Side-chain requirements for a minibinder against a universal stress protein

The chemical problem at this site was to cover a partly hydrophobic surface of strands, helices and loops while accommodating its polar and charged groups. The target was a nucleotide-binding universal stress protein of the UspA family from Niveibacterium, and the binder had 73 residues. All structures and binding effects described here came from computation, not measurement.

Target sequence: MFHKILVAIDGSDASAHTLDVAAGLAITHEALLIVAHALDENLLPARHGGEPFGSRVDVQRVWRAEGEAVLAAARKHLDRPHLRIETLLLESDSLRADDQIADAVTANGVDLVVIGSHGRRGIQRWVLGSVAERVARKVECSVFVVRVRAPA

Starting binder: MITVRVKKLEGFEGPGFQLEVEETEEEVFFFSPDLEDLEEEVEEEGGEVEWTLEELDEKDGRDLVDFVEVLLQ

Computed backbone of the complex, before any changes:
Amino acid sequence: MFHKILVAIDGSDASAHTLDVAAGLAITHEALLIVAHALDENLLPARHGGEPFGSRVDVQRVWRAEGEAVLAAARKHLDRPHLRIETLLLESDSLRADDQIADAVTANGVDLVVIGSHGRRGIQRWVLGSVAERVARKVECSVFVVRVRAPA
Amino acid sequence: MITVRVKKLEGFEGPGFQLEVEETEEEVFFFSPDLEDLEEEVEEEGGEVEWTLEELDEKDGRDLVDFVEVLLQ
Repeated sequence: MFHKILVAIDGSDASAHTLDVAAGLAITHEALLIVAHALDENLLPARHGGEPFGSRVDVQRVWRAEGEAVLAAARKHLDRPHLRIETLLLESDSLRADDQIADAVTANGVDLVVIGSHGRRGIQRWVLGSVAERVARKVECSVFVVRVRAPA
Repeated sequence: MITVRVKKLEGFEGPGFQLEVEETEEEVFFFSPDLEDLEEEVEEEGGEVEWTLEELDEKDGRDLVDFVEVLLQ
């Protein structure tokens, strides 16, 4: 029996399927669903390796706004009765997404992590290996990885 | 009758599985520290086995049954 389920999303089209699966599990187990999105600093334009841009505060403000939009869309997608939802924006100036998720698992007492396989970065070349595999190796709770077929 | 193919994943220290639901060809991965007995059953079958959802439930795999049922919704 799960009590707190964390679903990690990246805002891609595949997120809807992952969200629906996590919501179904949360309803079945009467669990709190935490929808988490990790800001990946490795995707920032190379401010230190390229042309100067505005202040770091301006870049972080834009990034945070984009992350909040991902979470807002997820909450709107999951607006249904009997589902308890919280959202969580994960930020770090140094950690990769898998570390941020693992820290959130510990900090929030999460007992199940749900991750989709074909998010924005998960569509690349890996079947299982990127964020999902690293999370599975780091957390002490259960991990459920939802696989989706590539779009036709 | 719904059947799942359950494969033990190699290279992980704790229990890890790949499940494929035969009717939909949905694939999932599942890792759980509490399923060492299920992992041993899969190993005894050669690392891969087909079970009905009823058989999986009988082997204390209820969480996996719940996962599969959600996928079928």

Each step edited the best design so far and was compared with it. Edited residues belong to the binder, and their contact partners to the target.

1. The first step changed serine 32 to proline and phenylalanine 67 to aspartate. Ser32 had hydrogen-bonded to target Ser142, while the helical Phe67 lay against Leu25 and Phe144. In the prediction, the mutant looked like a large step backward. No reliable binding geometry emerged; losing the hydroxyl or placing a charge on a hydrophobic patch could each have been responsible.

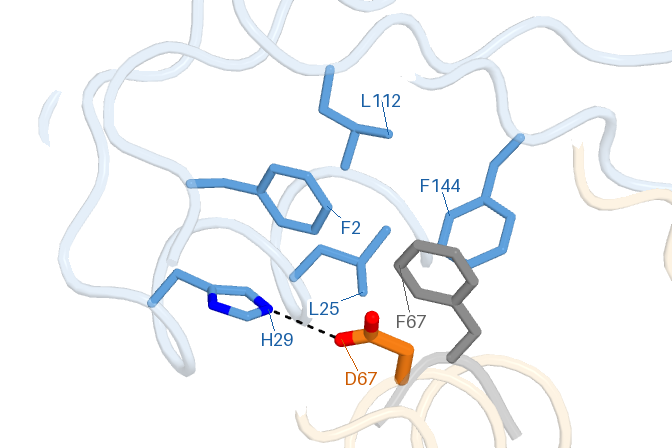
Phenylalanine 67 to aspartate near target Leu25 and Phe144, with the old side chain gray, the new one orange and target residues blue. Only one of the repeated predictions is pictured each time, with dashes for its possible hydrogen bonds; some don't hold up in repeat predictions, and the text doesn't count them.

2. The loop edit proline 33 to phenylalanine replaced a residue that only grazed target Glu140, Cys141 and Ser142. Predicted association was disfavored relative to the starting design. The ring reached Glu140, probably a poor partner for it, and the loop lost proline's rigidity.

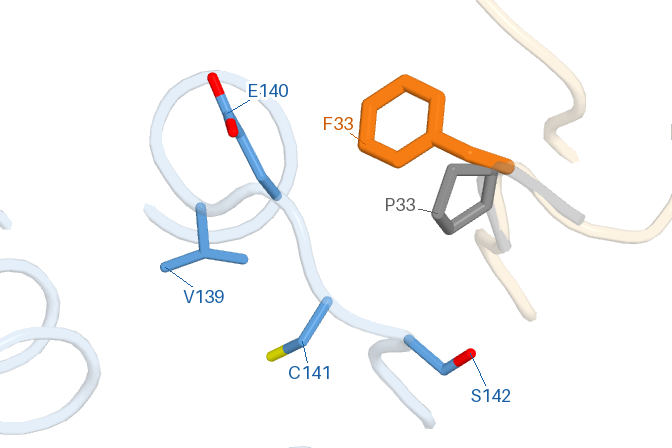
Proline 33 to phenylalanine near target Glu140, Cys141 and Ser142.

3. Glutamate 13 to proline accompanied phenylalanine 29 to tyrosine. Glu13, in a loop, had no stable partner; Phe29, in the third strand, touched target Val127, Leu128 and Val145, pairing with the last through its backbone. The prediction: a better binder, and both edits were kept. Pro13 rested on Arg137, while Tyr29 preserved the pairing, contacted Trp126 and hydrogen-bonded to its backbone. Either edit could explain the gain.

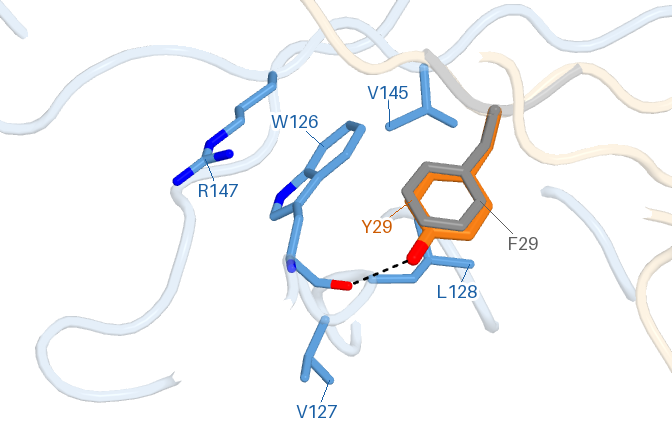
Phenylalanine 29 to tyrosine near target Trp126, Leu128 and Val145.

4. Glutamine 18 to lysine was combined with leucine 71 to phenylalanine. Gln18 had brushed target Trp126, and the helical Leu71 had contacted Val21 and Phe144. This variant's modelled binding was much weaker. Lys18 found no lasting partner, and Phe71 lay instead against His17 and Val146, perhaps too bulky for leucine's place. Binder Glu26 also lost its hydrogen bond to His17.

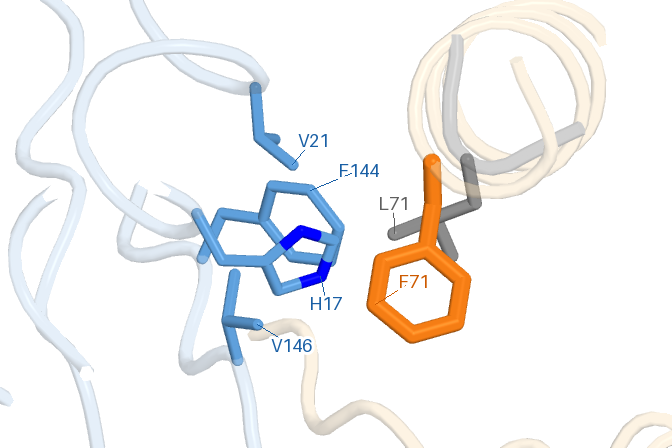
Leucine 71 to phenylalanine near target His17, Val21, Phe144 and Val146.

5. Next came lysine 7 to glutamate and phenylalanine 30 to methionine. Lys7 had no steady contact, whereas Phe30 covered target Ser142, Val143 and Phe144. The pair was predicted to leave binding about unchanged and was not adopted. Glu7 formed a salt bridge with Arg125, but Met30 retained only Phe144, so gain and loss may have cancelled.

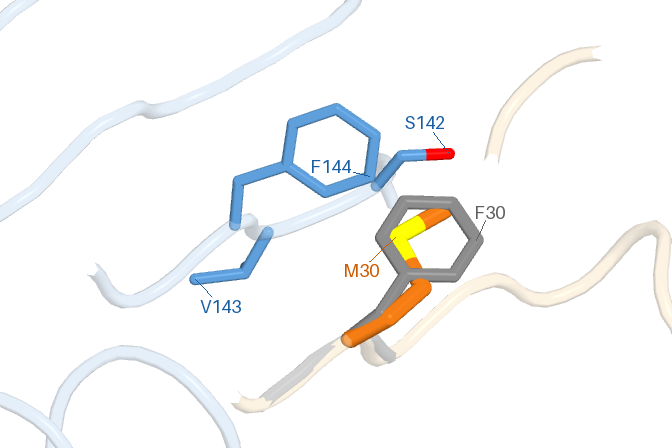
Phenylalanine 30 to methionine near target Ser142, Val143 and Phe144.

6. Phenylalanine 31 to histidine was made with proline 33 to alanine. Phe31, on the pairing strand, had contacted target Leu128, Ala136 and Val143; Pro33 had skimmed the Glu140 region. Computed affinity decreased sharply. His31 kept its backbone bond to Val143 but lost the hydrophobic contacts, suggesting that a polar ring suited them poorly. Ala33, which scarcely reached Glu140, may also have contributed.

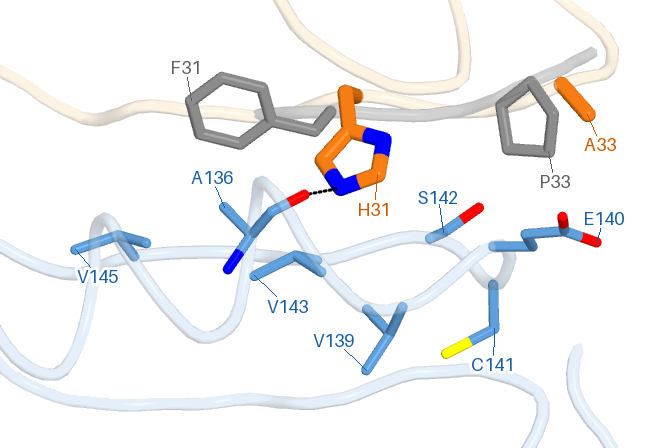
Phenylalanine 31 to histidine and proline 33 to alanine near target Ala136, Glu140 and Val143.

7. Phenylalanine 31 to tryptophan altered the same contact with target Leu128, Ala136 and Val143. The modelled mutant looked like a major setback. Trp31 kept those partners and added Val145, although binder Glu27 lost contact with Trp126. The contacts did not explain so large a loss; the bigger ring may have strained the fit.

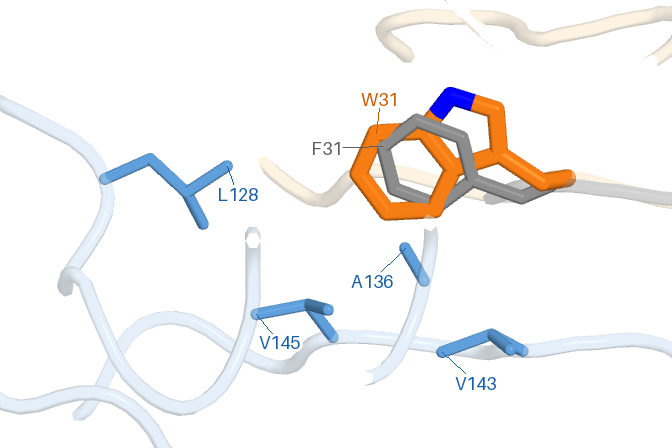
Phenylalanine 31 to tryptophan near target Leu128, Ala136, Val143 and Val145.

8. Phenylalanine 12 to glutamate was paired with glutamate 27 to tyrosine. The loop residue Phe12 had lain against target Leu128, Glu133 and Arg137; Glu27 had touched Trp126 and formed a salt bridge with Arg147. Association was strongly disfavored in the prediction. Glu12 hardly reached Arg137, Tyr27 hardly reached Arg147, and binder Gly11 lost its backbone hydrogen bond to Arg137. Two anchors had apparently loosened together.

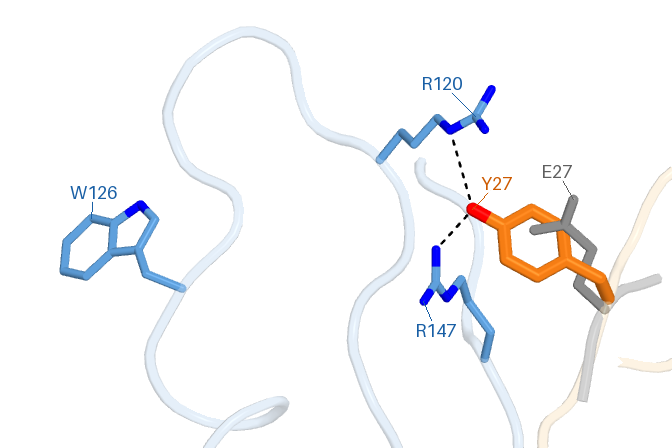
Glutamate 27 to tyrosine near target Trp126 and Arg147.

9. Glutamate 27 to lysine and phenylalanine 31 to leucine altered the partners of target Trp126 and Arg147, and of Leu128, Ala136 and Val143, respectively. The computed result: a far worse binder. It could not be placed with confidence. Lysine may have repelled Arg147, and leucine may have underfilled the ring's space.

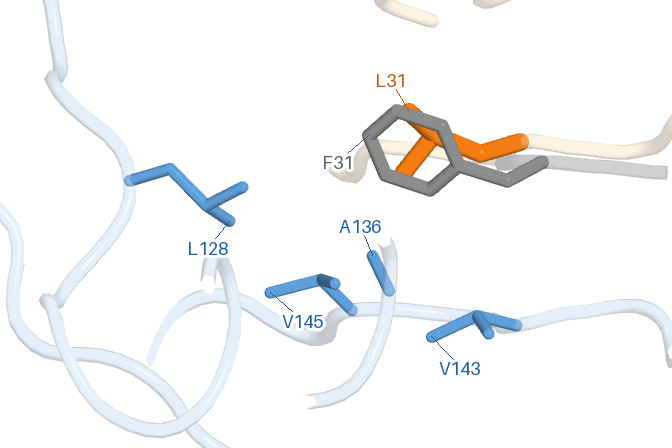
Phenylalanine 31 to leucine near target Leu128, Ala136 and Val143.

10. Glutamate 45 to alanine affected a first-helix residue without persistent target contacts. Modelled binding was on par with the best design so far, which was retained. Ala45 likewise had no partner, consistent with a position outside the interface.

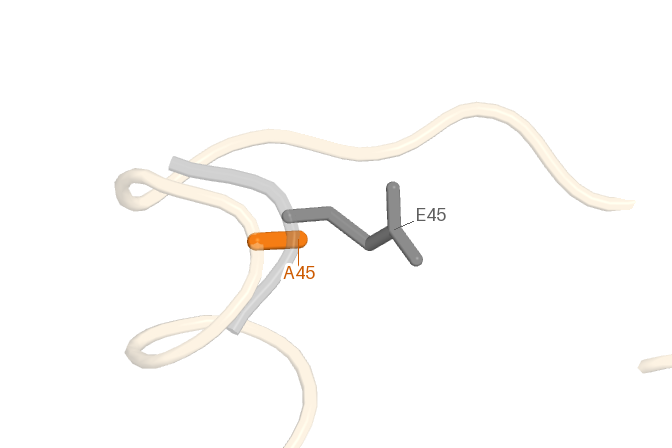
Glutamate 45 to alanine, with no target residue close enough to draw.

11. Glutamate 54 to aspartate accompanied phenylalanine 67 to isoleucine. Glu54 had no regular partner, while Phe67 by then touched target Phe2, Leu25, Leu112 and Phe144. The edits were predicted to strengthen binding and were carried forward. Asp54 remained uninvolved, Ile67 kept Leu25 and Phe144, and binder Phe30 gained Phe2. A smaller hydrophobic side chain may have eased the fit, although neither edit was tested alone.

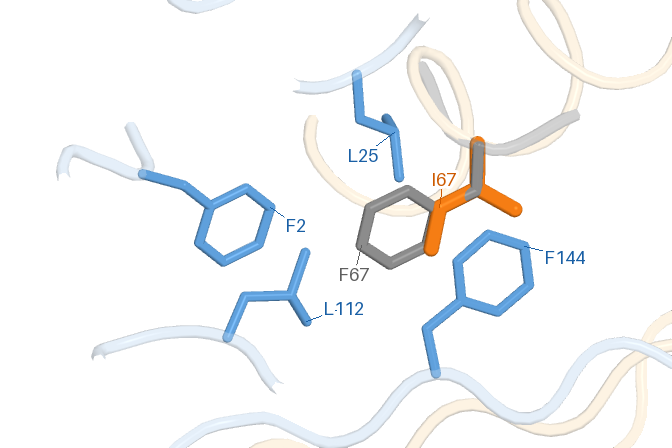
Phenylalanine 67 to isoleucine near target Phe2, Leu25, Leu112 and Phe144.

12. Glutamate 27 to proline and proline 33 to lysine replaced a salt-bridge partner of target Arg147 and a marginal neighbor of Glu140. Predicted affinity decreased. Lys33 hydrogen-bonded to the Glu140 backbone, but the Arg147 bridge disappeared, as did binder Ser32's bond to Ser142. Proline, lacking an amide hydrogen, may also have disturbed the strand.

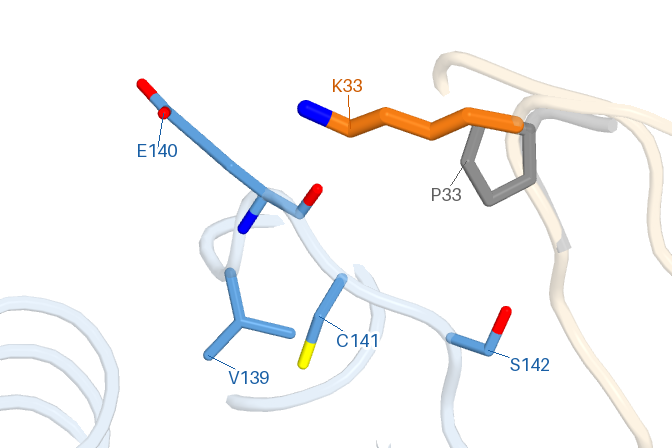
Proline 33 to lysine near target Glu140 and Ser142.

13. Valine 28 to phenylalanine enlarged a strand residue resting on target Phe144. In the model, the mutant looked like an improvement, and it became the best design so far. Phe28 had the same partner, so the gain plausibly came from fuller contact between two aromatic rings.

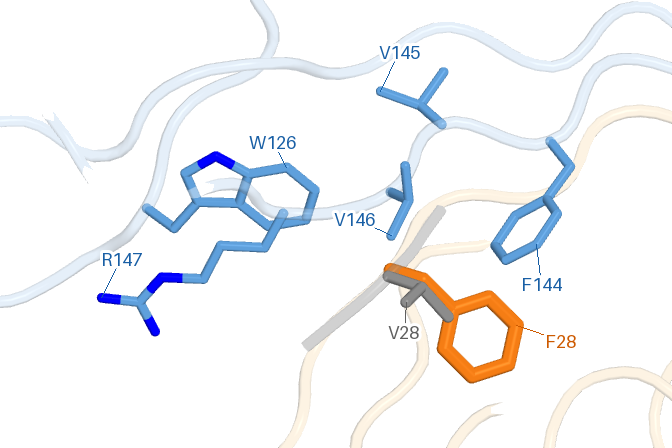
Valine 28 to phenylalanine near target Phe144.

14. Glutamate 27 to glutamine was combined with phenylalanine 31 to tyrosine. Glu27 had contacted target Trp126, and Phe31 had contacted Ala136 and Val143. Computed association was heavily disfavored. No dependable complex was obtained, possibly because the added hydroxyl fitted badly among nonpolar groups or because a useful negative charge was lost.

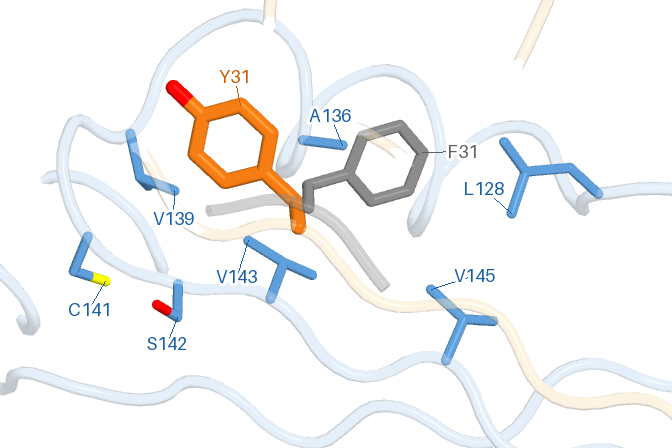
Phenylalanine 31 to tyrosine, laid onto the earlier design's pose, near target Ala136 and Val143.

15. Aspartate 63 to valine and valine 70 to proline both fell in the third helix. Asp63 had touched target Phe2 and hydrogen-bonded to the Met1 backbone; Val70 had met Val21, Gly24 and Leu25. The prediction: a worse binder. Val63 kept only Phe2, Pro70 shifted to Leu25 and Thr28, and binder Asp66 lost its hydrogen bond to His29. The missing bonds or a proline-distorted helix could account for this.

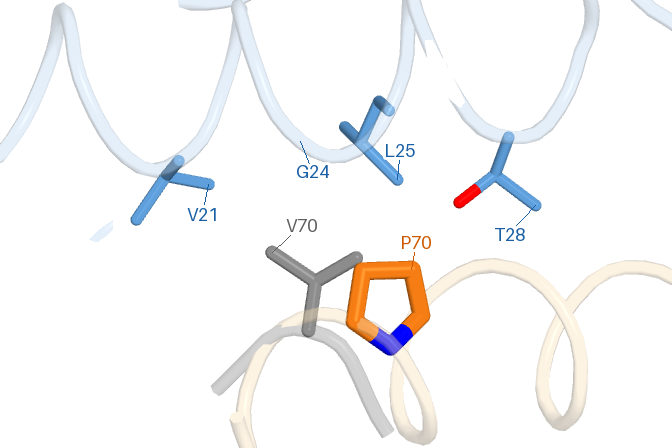
Valine 70 to proline near target Val21, Gly24, Leu25 and Thr28.

16. Glutamate 26 to proline and proline 33 to glutamate changed residues flanking the pairing segment, which had lightly touched target His17 and the Glu140 region, respectively. Modelled binding was far weaker. The binder adopted a different pose, with Pro26 against Glu140, Cys141 and Ser142 and Glu33 against His17, suggesting that the original strand alignment was no longer favored.

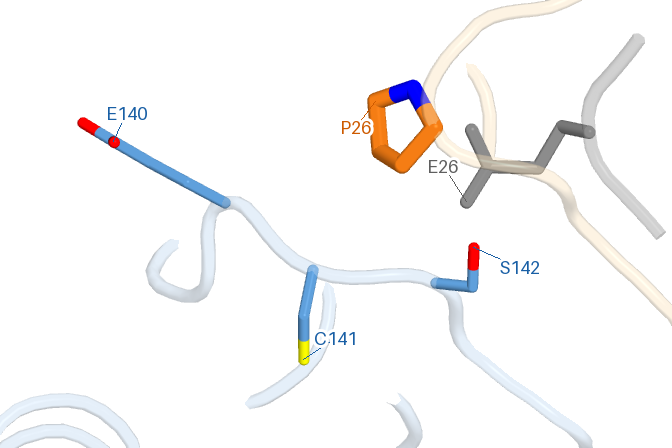
Glutamate 26 to proline, with the old binder laid onto the new pose, near target Glu140, Cys141 and Ser142.

The best design overall came from step 13 and carried Pro13, Phe28, Tyr29, Asp54 and Ile67. It was predicted to bind far better than the start, with a confidently modelled interface.

Final binder: MITVRVKKLEGFPGPGFQLEVEETEEEFYFFSPDLEDLEEEVEEEGGEVEWTLDELDEKDGRDLVDIVEVLLQ

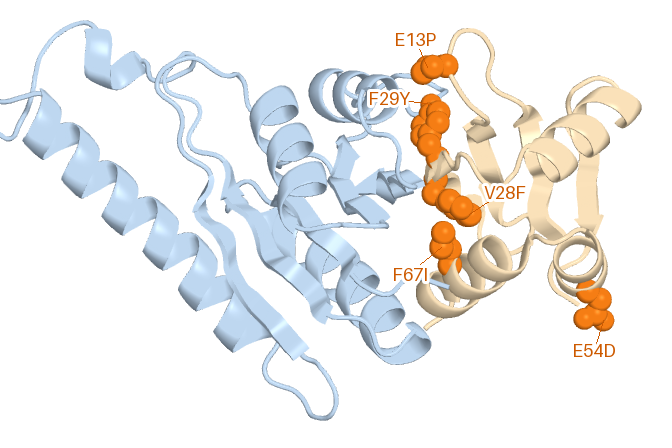
The final complex, with the target pale blue, the binder pale orange and side chains differing from the start as orange spheres.

The predictions favored a binder strand paired with target Val143 and Val145 and rich in aromatic side chains: Phe28 and Phe30 on target Phe144, Tyr29 reaching Trp126, and Phe31 against Ala136 and Val143. Beside it, binder Phe12 and Pro13 covered target Arg137, while the aliphatic Ile67, Val70 and Leu71 lined the surface formed by target Val21, Leu25 and Phe144. Binder Ser32, Asp63 and Asp66 supplied peripheral hydrogen bonds.

Every variant that replaced binder Glu27, Phe31 or Pro33 fared worse, although only tryptophan at 31 and phenylalanine at 33 were tested alone. With the same caution about paired edits, the predictions favored keeping those residues, and avoiding charge at binder positions 12 and 67, extra bulk at 71, and proline within the pairing strand or contacting helix.